Substitutions in a minibinder against a VRR-NUC domain

The target is a VRR-NUC domain from Eubacteriales.

Target sequence: MDRYTSNKNKEGYTDLTACKGIKRADKGNPVKPKTTEADEQKALIQWAKFQEKKYSELKMLMHVPNEGKRSPRYGAELKRLGLQAGFPDLALFVPRNGKAALFIEMKVGRNKCTDNQKKWIRNLLEQGYEVKVCYSCEEAIQVIKKYLNI

Starting binder sequence: MLEEKPTFKSDEEELEFLEAMLRRAERLLENANSPGVEEELRELVRELRSYPGYAEIFARMPKGLPIGLRLYFLVRMLERMIEAVRERMARRQ

This is the structural model for those sequences.
């Protein structure tokens, strides 16, 4: 069973495959353990876009792209300037509770933080940021809501 | 109260300022490997921080990142702030 099945009722339920409503499920496509970290990140960003109209602070949630999905120019530039091994996947640049921003590292399944990720987490905590590791889009939503007190 | 802050006399003035800052940040990002970009980024951030309403948001940028990623974050932040100002303007109607 995949560790992720959030959002079943909210359209986007989810990703394409955990689409249970469908049931075609999959026995034949057991890859769902592979709801990938990217799938979870995308779902989180979509949730935040939907909620921006109600909570404008969510506009400051941004993805640190692994591959340039944004404007090709910026994505390509980030790639040329060097990916930062271990840097968190998402940033919310809203100060709260004495913390300058919130960073979220997204994981799926039994994946653990790498040594590079642990190094960046420690570094960001020392700089006065909040950092959380989340294992699903739903967990990240709760972390963000708690951080923003919404 | 924050509004009499001297930062801007109107939402239109704030939007114009942010758009100018965004254009500067975008140009720096295009030239991120050129000499002097670090110093120009520092000047741009200092100007943003001179406005009380922005000082806290721009008080820190993650250190230890390549200049291009720092500029990327700055550009994204400015874009979202511009969107927020535009939405605020639309709601006041």

All structures here are predicted, and every effect on binding is inferred from those models rather than measured.

1. What is the expected binding outcome of Leu65Gly? Probably much diminished binding. Leu65, in a binder loop, rests against the target's Phe87 and Trp120, whereas glycine only grazes target Gln127. The binder shifts and loses its hydrogen bonds to Gln127. These aromatic rings likely need a nonpolar side chain to cover them.

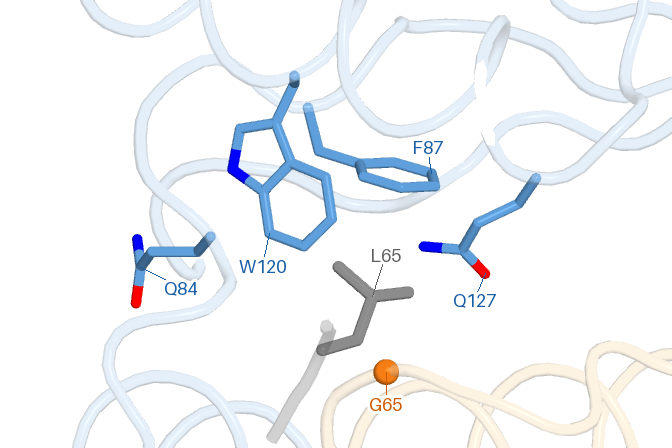
Leu65Gly near Gln84, Phe87, Trp120 and Gln127, with the old side chain gray, the new residue orange and target residues blue. Each close-up shows one of several predicted models, with close polar atoms joined by dashes; only those that persist from model to model count as bonds in the text.

2. What does Phe73Trp do to the predicted strength of the complex? It weakens it greatly. From the binder's fourth helix, Phe73 meets the target's Val64, Phe87 and Phe93. Tryptophan keeps Phe93 but trades the others for Met60 and Met62, and the binder moves. The larger ring system seems to fit this hydrophobic patch poorly.

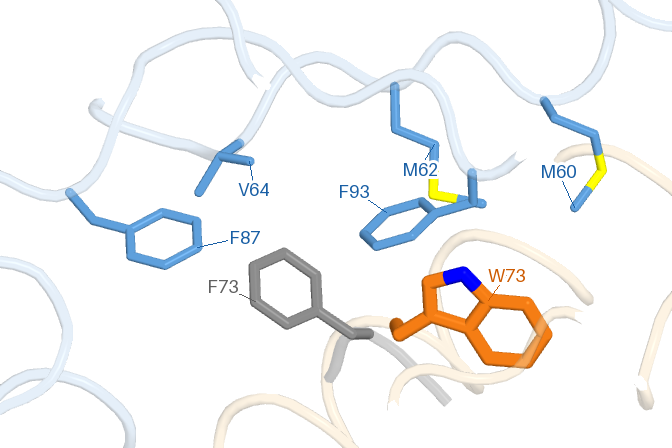
Phe73Trp with the target's Met60, Met62, Val64, Phe87 and Phe93.

3. Is Phe73Ile expected to be affinity-enhancing or affinity-reducing? It is expected to be strongly reducing. Isoleucine reaches only the target's Phe93, and in the shifted pose binder Leu65 also leaves target Phe87. Being hydrophobic is apparently not enough: a short, branched side chain lacks the reach and flat face of a phenyl ring.

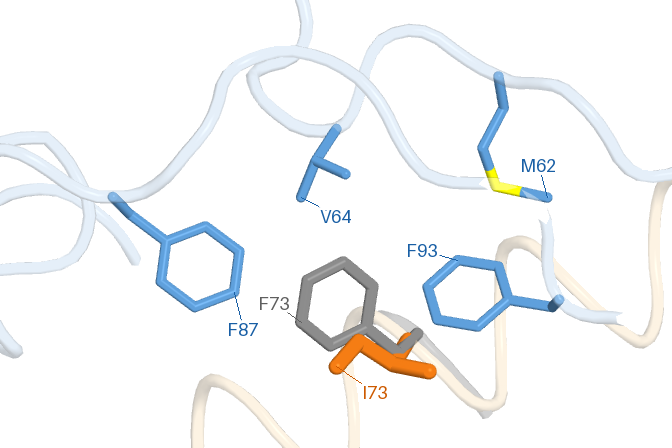
Phe73Ile with the target's Met62, Val64, Phe87 and Phe93.

4. Does the Ala32Trp variant gain or lose affinity for the target? It is predicted to lose affinity. Ala32, in a binder loop, touches the target's Leu81, and tryptophan adds target Arg80. However, the binder moves, and its Arg60 and Lys63 lose their hydrogen bonds to target Gln127. The added bulk may cost more elsewhere than it earns locally.

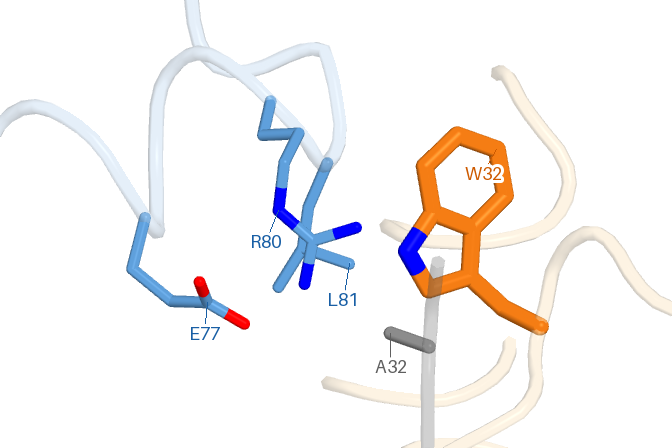
Ala32Trp with the target's Glu77, Arg80 and Leu81.

5. What is the expected binding outcome of Ala84Ile? Probably improved binding. Both residues lie against the target's Lys59 from the fourth helix, but isoleucine plausibly covers more of the lysine's hydrocarbon stem. The pose also adjusts, giving binder Glu79 a salt bridge to target Arg70 and easing binder Glu83 away from the like-charged target Glu52. This variant becomes the incumbent, the best design so far and the basis for further substitutions.

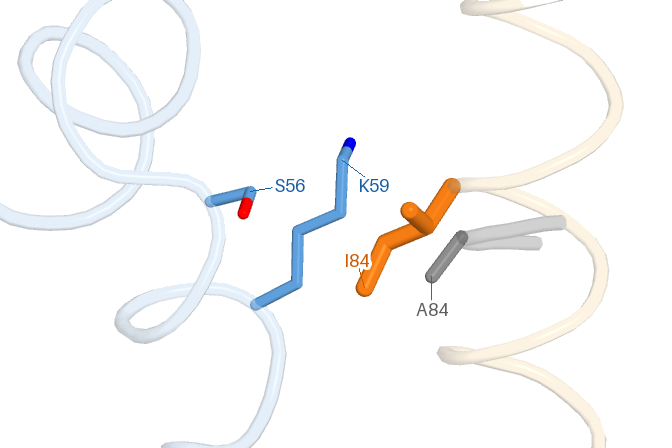
Ala84Ile with the target's Ser56 and Lys59.

6. What does Ile84Ser do to the modelled strength of the complex? It weakens it sharply. Serine makes only marginal contact with the target's Lys59, and the salt bridge from binder Glu79 disappears. A small polar side chain presumably cannot replace the nonpolar surface that isoleucine offers the lysine.

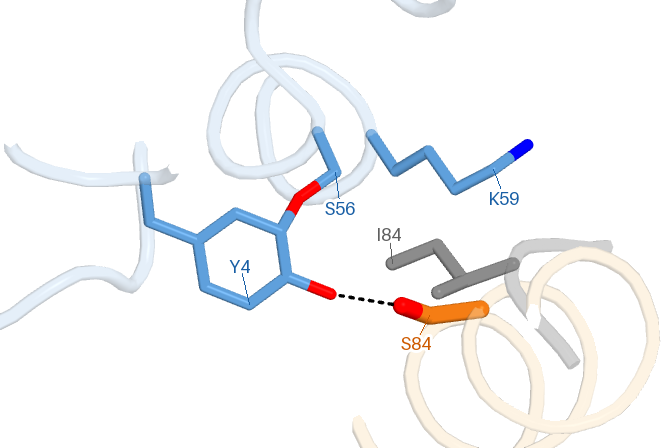
Ile84Ser with the target's Tyr4, Ser56 and Lys59.

7. Is Asn31Leu expected to be affinity-enhancing or affinity-reducing? It is expected to be neither. Neither side chain at this binder loop position makes lasting contact with the target. The pose shifts, losing contacts with target Tyr74 and Arg70 while gaining others with target Arg80, Gly128 and Tyr129, an exchange that seems to balance out. The incumbent stays.

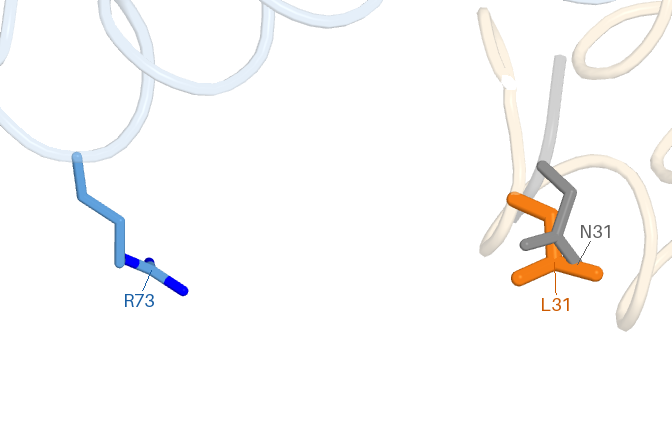
Asn31Leu with the target's Arg73.

8. Does the Glu79Trp variant gain or lose affinity for the target? In the prediction, it loses affinity. Glu79, on the fourth helix, forms a salt bridge with the target's Arg70, while uncharged tryptophan finds no stable partner. Losing the charge pair may contribute, though it also vanished in trial 7 without a net cost.

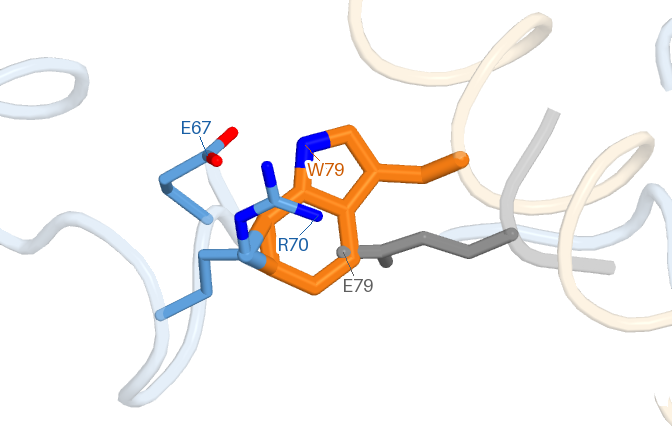
Glu79Trp with the target's Glu67 and Arg70.

9. What is the expected binding outcome of Phe73Tyr? Probably much diminished binding. Tyrosine keeps the incumbent's contacts with the target's Phe87 and Phe93 and adds Val64 and Phe103, although binder Met81 leaves target Met60. The contacts alone do not explain so large a drop. One possibility is that the hydroxyl is buried in nonpolar surroundings with no hydrogen-bond partner.

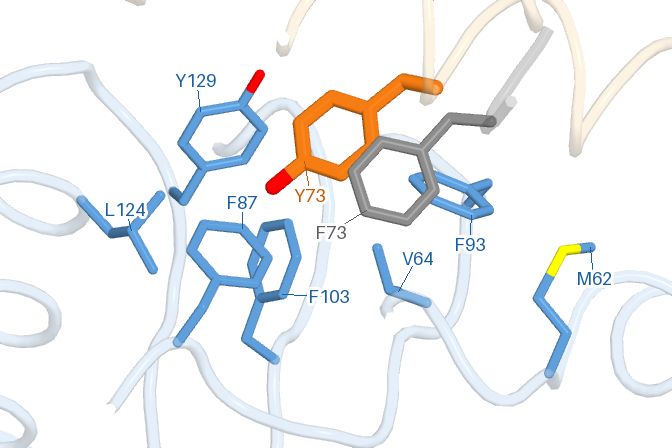
Phe73Tyr among the target's Met62, Val64, Phe87, Phe93, Phe103, Leu124 and Tyr129.

10. What does Leu29Met do to the computed strength of the complex? It weakens it. Leu29, on the binder's first helix, leans on the target's Tyr74, whereas methionine merely brushes target Glu77. Binder Met81 again leaves target Met60. Branched leucine may suit the tyrosine ring better, though trial 7 tolerated the loss of that contact.

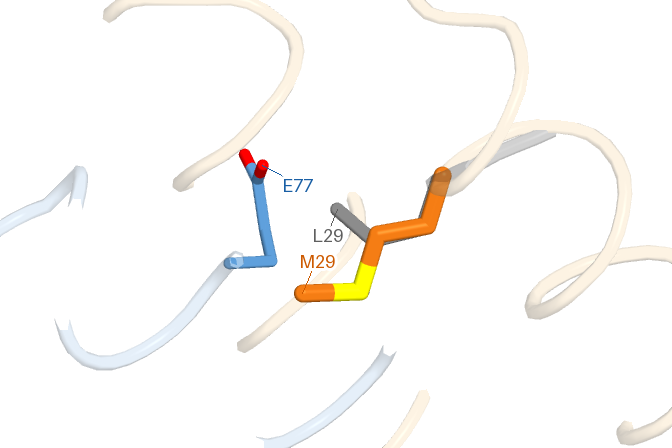
Leu29Met near the target's Glu77, with the old binder laid onto the new pose.

11. Is Ile57Met expected to be affinity-enhancing or affinity-reducing? It is expected to be neither. Ile57, on the binder's third helix, only skims the target's Phe93 and Pro95. The longer methionine settles against Pro95 and reaches target Met60, but the added contact brings no clear benefit, so it is not carried forward.

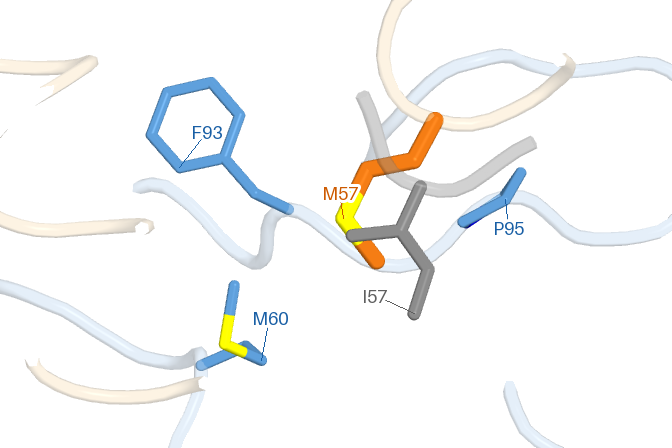
Ile57Met with the target's Met60, Phe93 and Pro95.

12. Does the Arg80Gln variant gain or lose affinity for the target? Neither; predicted affinity is about unchanged. Binder Arg80, on the fourth helix, hydrogen-bonds to the backbone of the target's Lys59, while glutamine simply lies against Lys59 and Met60. Binder Leu69 and Tyr72 gain contact with target Pro65, and the Glu79 salt bridge goes. The arginine's hydrogen bond appears dispensable, but the incumbent stays.

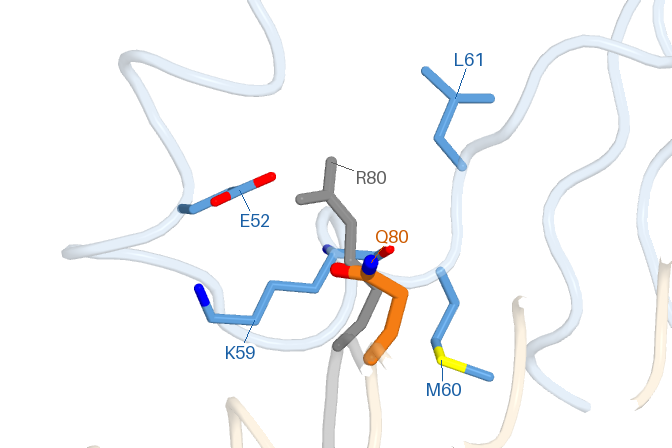
Arg80Gln with the target's Glu52, Lys59, Met60 and Leu61.

13. What is the expected binding outcome of Leu69Phe? Probably much diminished binding. Leu69, on the fourth helix, has no persistent target contact in the incumbent. Phenylalanine reaches the target's Leu83, but binder Arg76 ends up near target Arg70, another positive charge. That repulsion or crowding by the ring could matter, though the contacts leave the size of the loss unexplained.

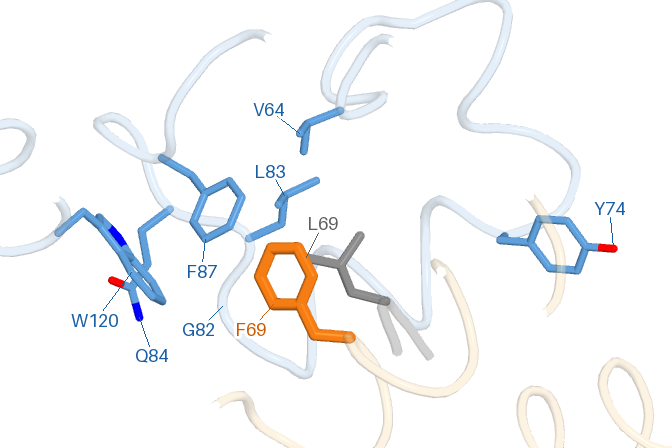
Leu69Phe among the target's Val64, Tyr74, Gly82, Leu83, Gln84, Phe87 and Trp120.

14. What does Phe73Gly do to the predicted strength of the complex? It weakens it severely. Glycine removes the ring that meets the target's Phe87 and Phe93, and may also destabilize the binder's helix. The binder can no longer be placed reliably on the target, so no new contacts can be described.

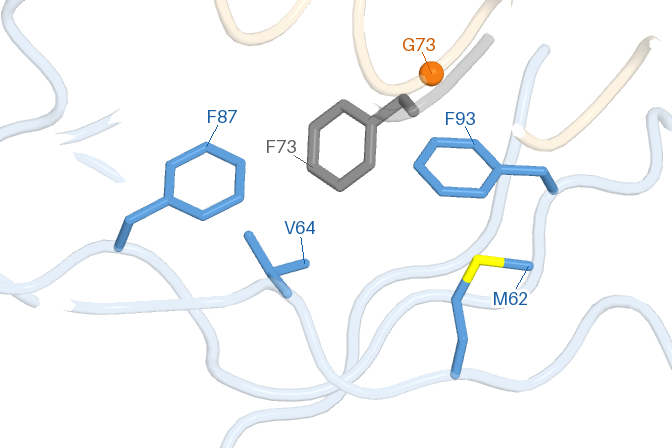
Phe73Gly with the target's Met62, Val64, Phe87 and Phe93.

15. Is Arg80Ala expected to be affinity-enhancing or affinity-reducing? It is expected to be enhancing. Alanine gives up the hydrogen bond to the target's Lys59 and nestles against Lys59 and Met60. As the pose shifts, binder Met61, Pro66 and Leu69 meet target Phe93, Gly82 and Pro65, respectively, while the Glu79 salt bridge and some packing on target Tyr74 and Met60 are lost. Glutamine touched the same residues without a gain, so alanine's small size may be what lets the helix seat better. This variant becomes the incumbent.

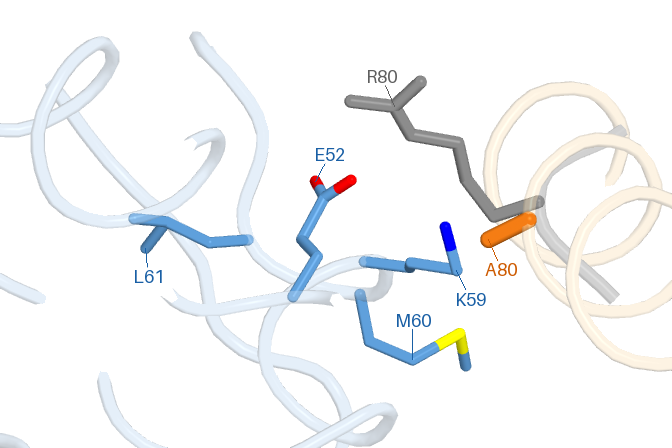
Arg80Ala with the target's Glu52, Lys59, Met60 and Leu61.

16. Does the Leu65Met variant gain or lose affinity for the target? It loses affinity in the model. Methionine keeps the target's Phe87 but not Trp120, and binder Pro66 and Leu69 give up their recently gained contacts. New contacts elsewhere do not appear to compensate. As with glycine, leaving Trp120 uncovered seems costly.

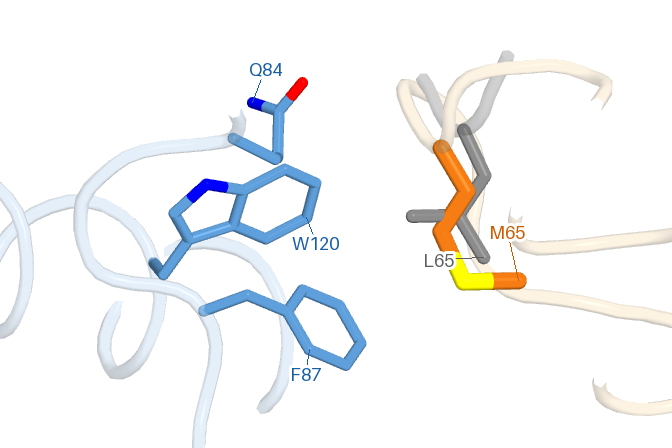
Leu65Met with the target's Gln84, Phe87 and Trp120.

17. What is the expected binding outcome of Ile84Val? Probably unchanged binding. In the incumbent, Ile84 touches the target's Ser56 and Lys59. Valine keeps only Lys59, while binder Met81 regains target Met60. A branched nonpolar group against the lysine seems sufficient, but with no clear gain, isoleucine stays.

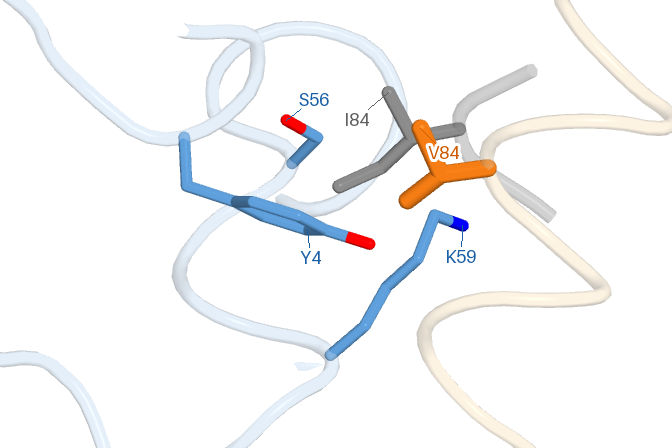
Ile84Val with the target's Tyr4, Ser56 and Lys59.

18. What does Leu65Val do to the modelled strength of the complex? Nothing notable. Like leucine, valine touches both Phe87 and Trp120 of the target, although nearby binder Met61 and Pro62 change their contacts. Reaching both rings probably explains why it is tolerated where glycine and methionine are not. The incumbent stays.

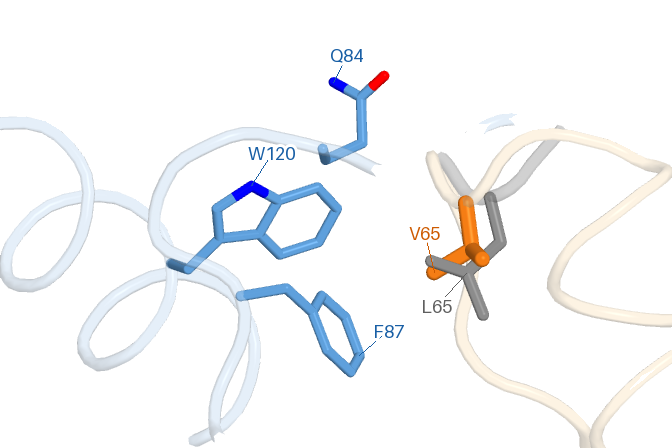
Leu65Val with the target's Gln84, Phe87 and Trp120.

The best design overall is Arg80Ala/Ala84Ile, which has a confidently modelled interface and is predicted to bind far better than the starting binder.

Final binder sequence: MLEEKPTFKSDEEELEFLEAMLRRAERLLENANSPGVEEELRELVRELRSYPGYAEIFARMPKGLPIGLRLYFLVRMLEAMIEIVRERMARRQ

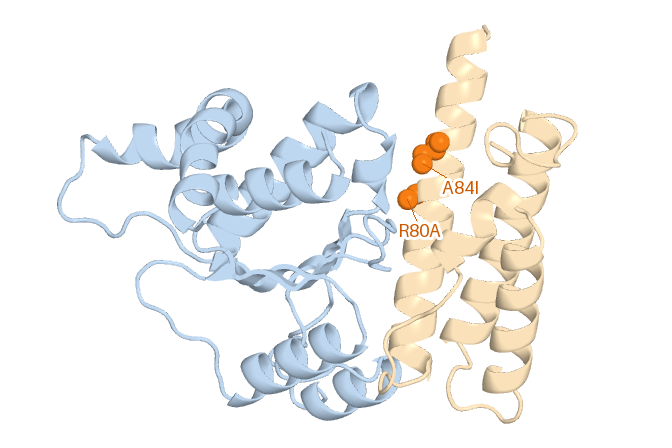
The whole final complex, with the target pale blue, the binder pale orange and the side chains that differ from the start as orange spheres.

For this target, the predictions favor a closely fitted hydrophobic center. Binder position 73 needs phenylalanine against the target's Met62, Val64, Phe87 and Phe93, as larger, smaller and hydroxyl-bearing replacements all fare far worse. Position 65 needs a branched nonpolar side chain, leucine or valine, that reaches both Phe87 and Trp120 of the target.

Around the target's Lys59, the models prefer a small alanine at binder position 80 and isoleucine or valine at 84, with binder Glu83 and Glu87 pairing with the lysine's charge. Those salt bridges and the hydrogen bonds from binder Arg60 and Lys63 to target Gln127 are present in both the starting and final designs, but are not tested directly.

The predictions argue against serine at binder position 84, glycine or methionine at 65, methionine at 29, and bulky aromatics at 32, 69 and 79. On this surface they favor side chains whose size and shape fit over those that merely add contacts.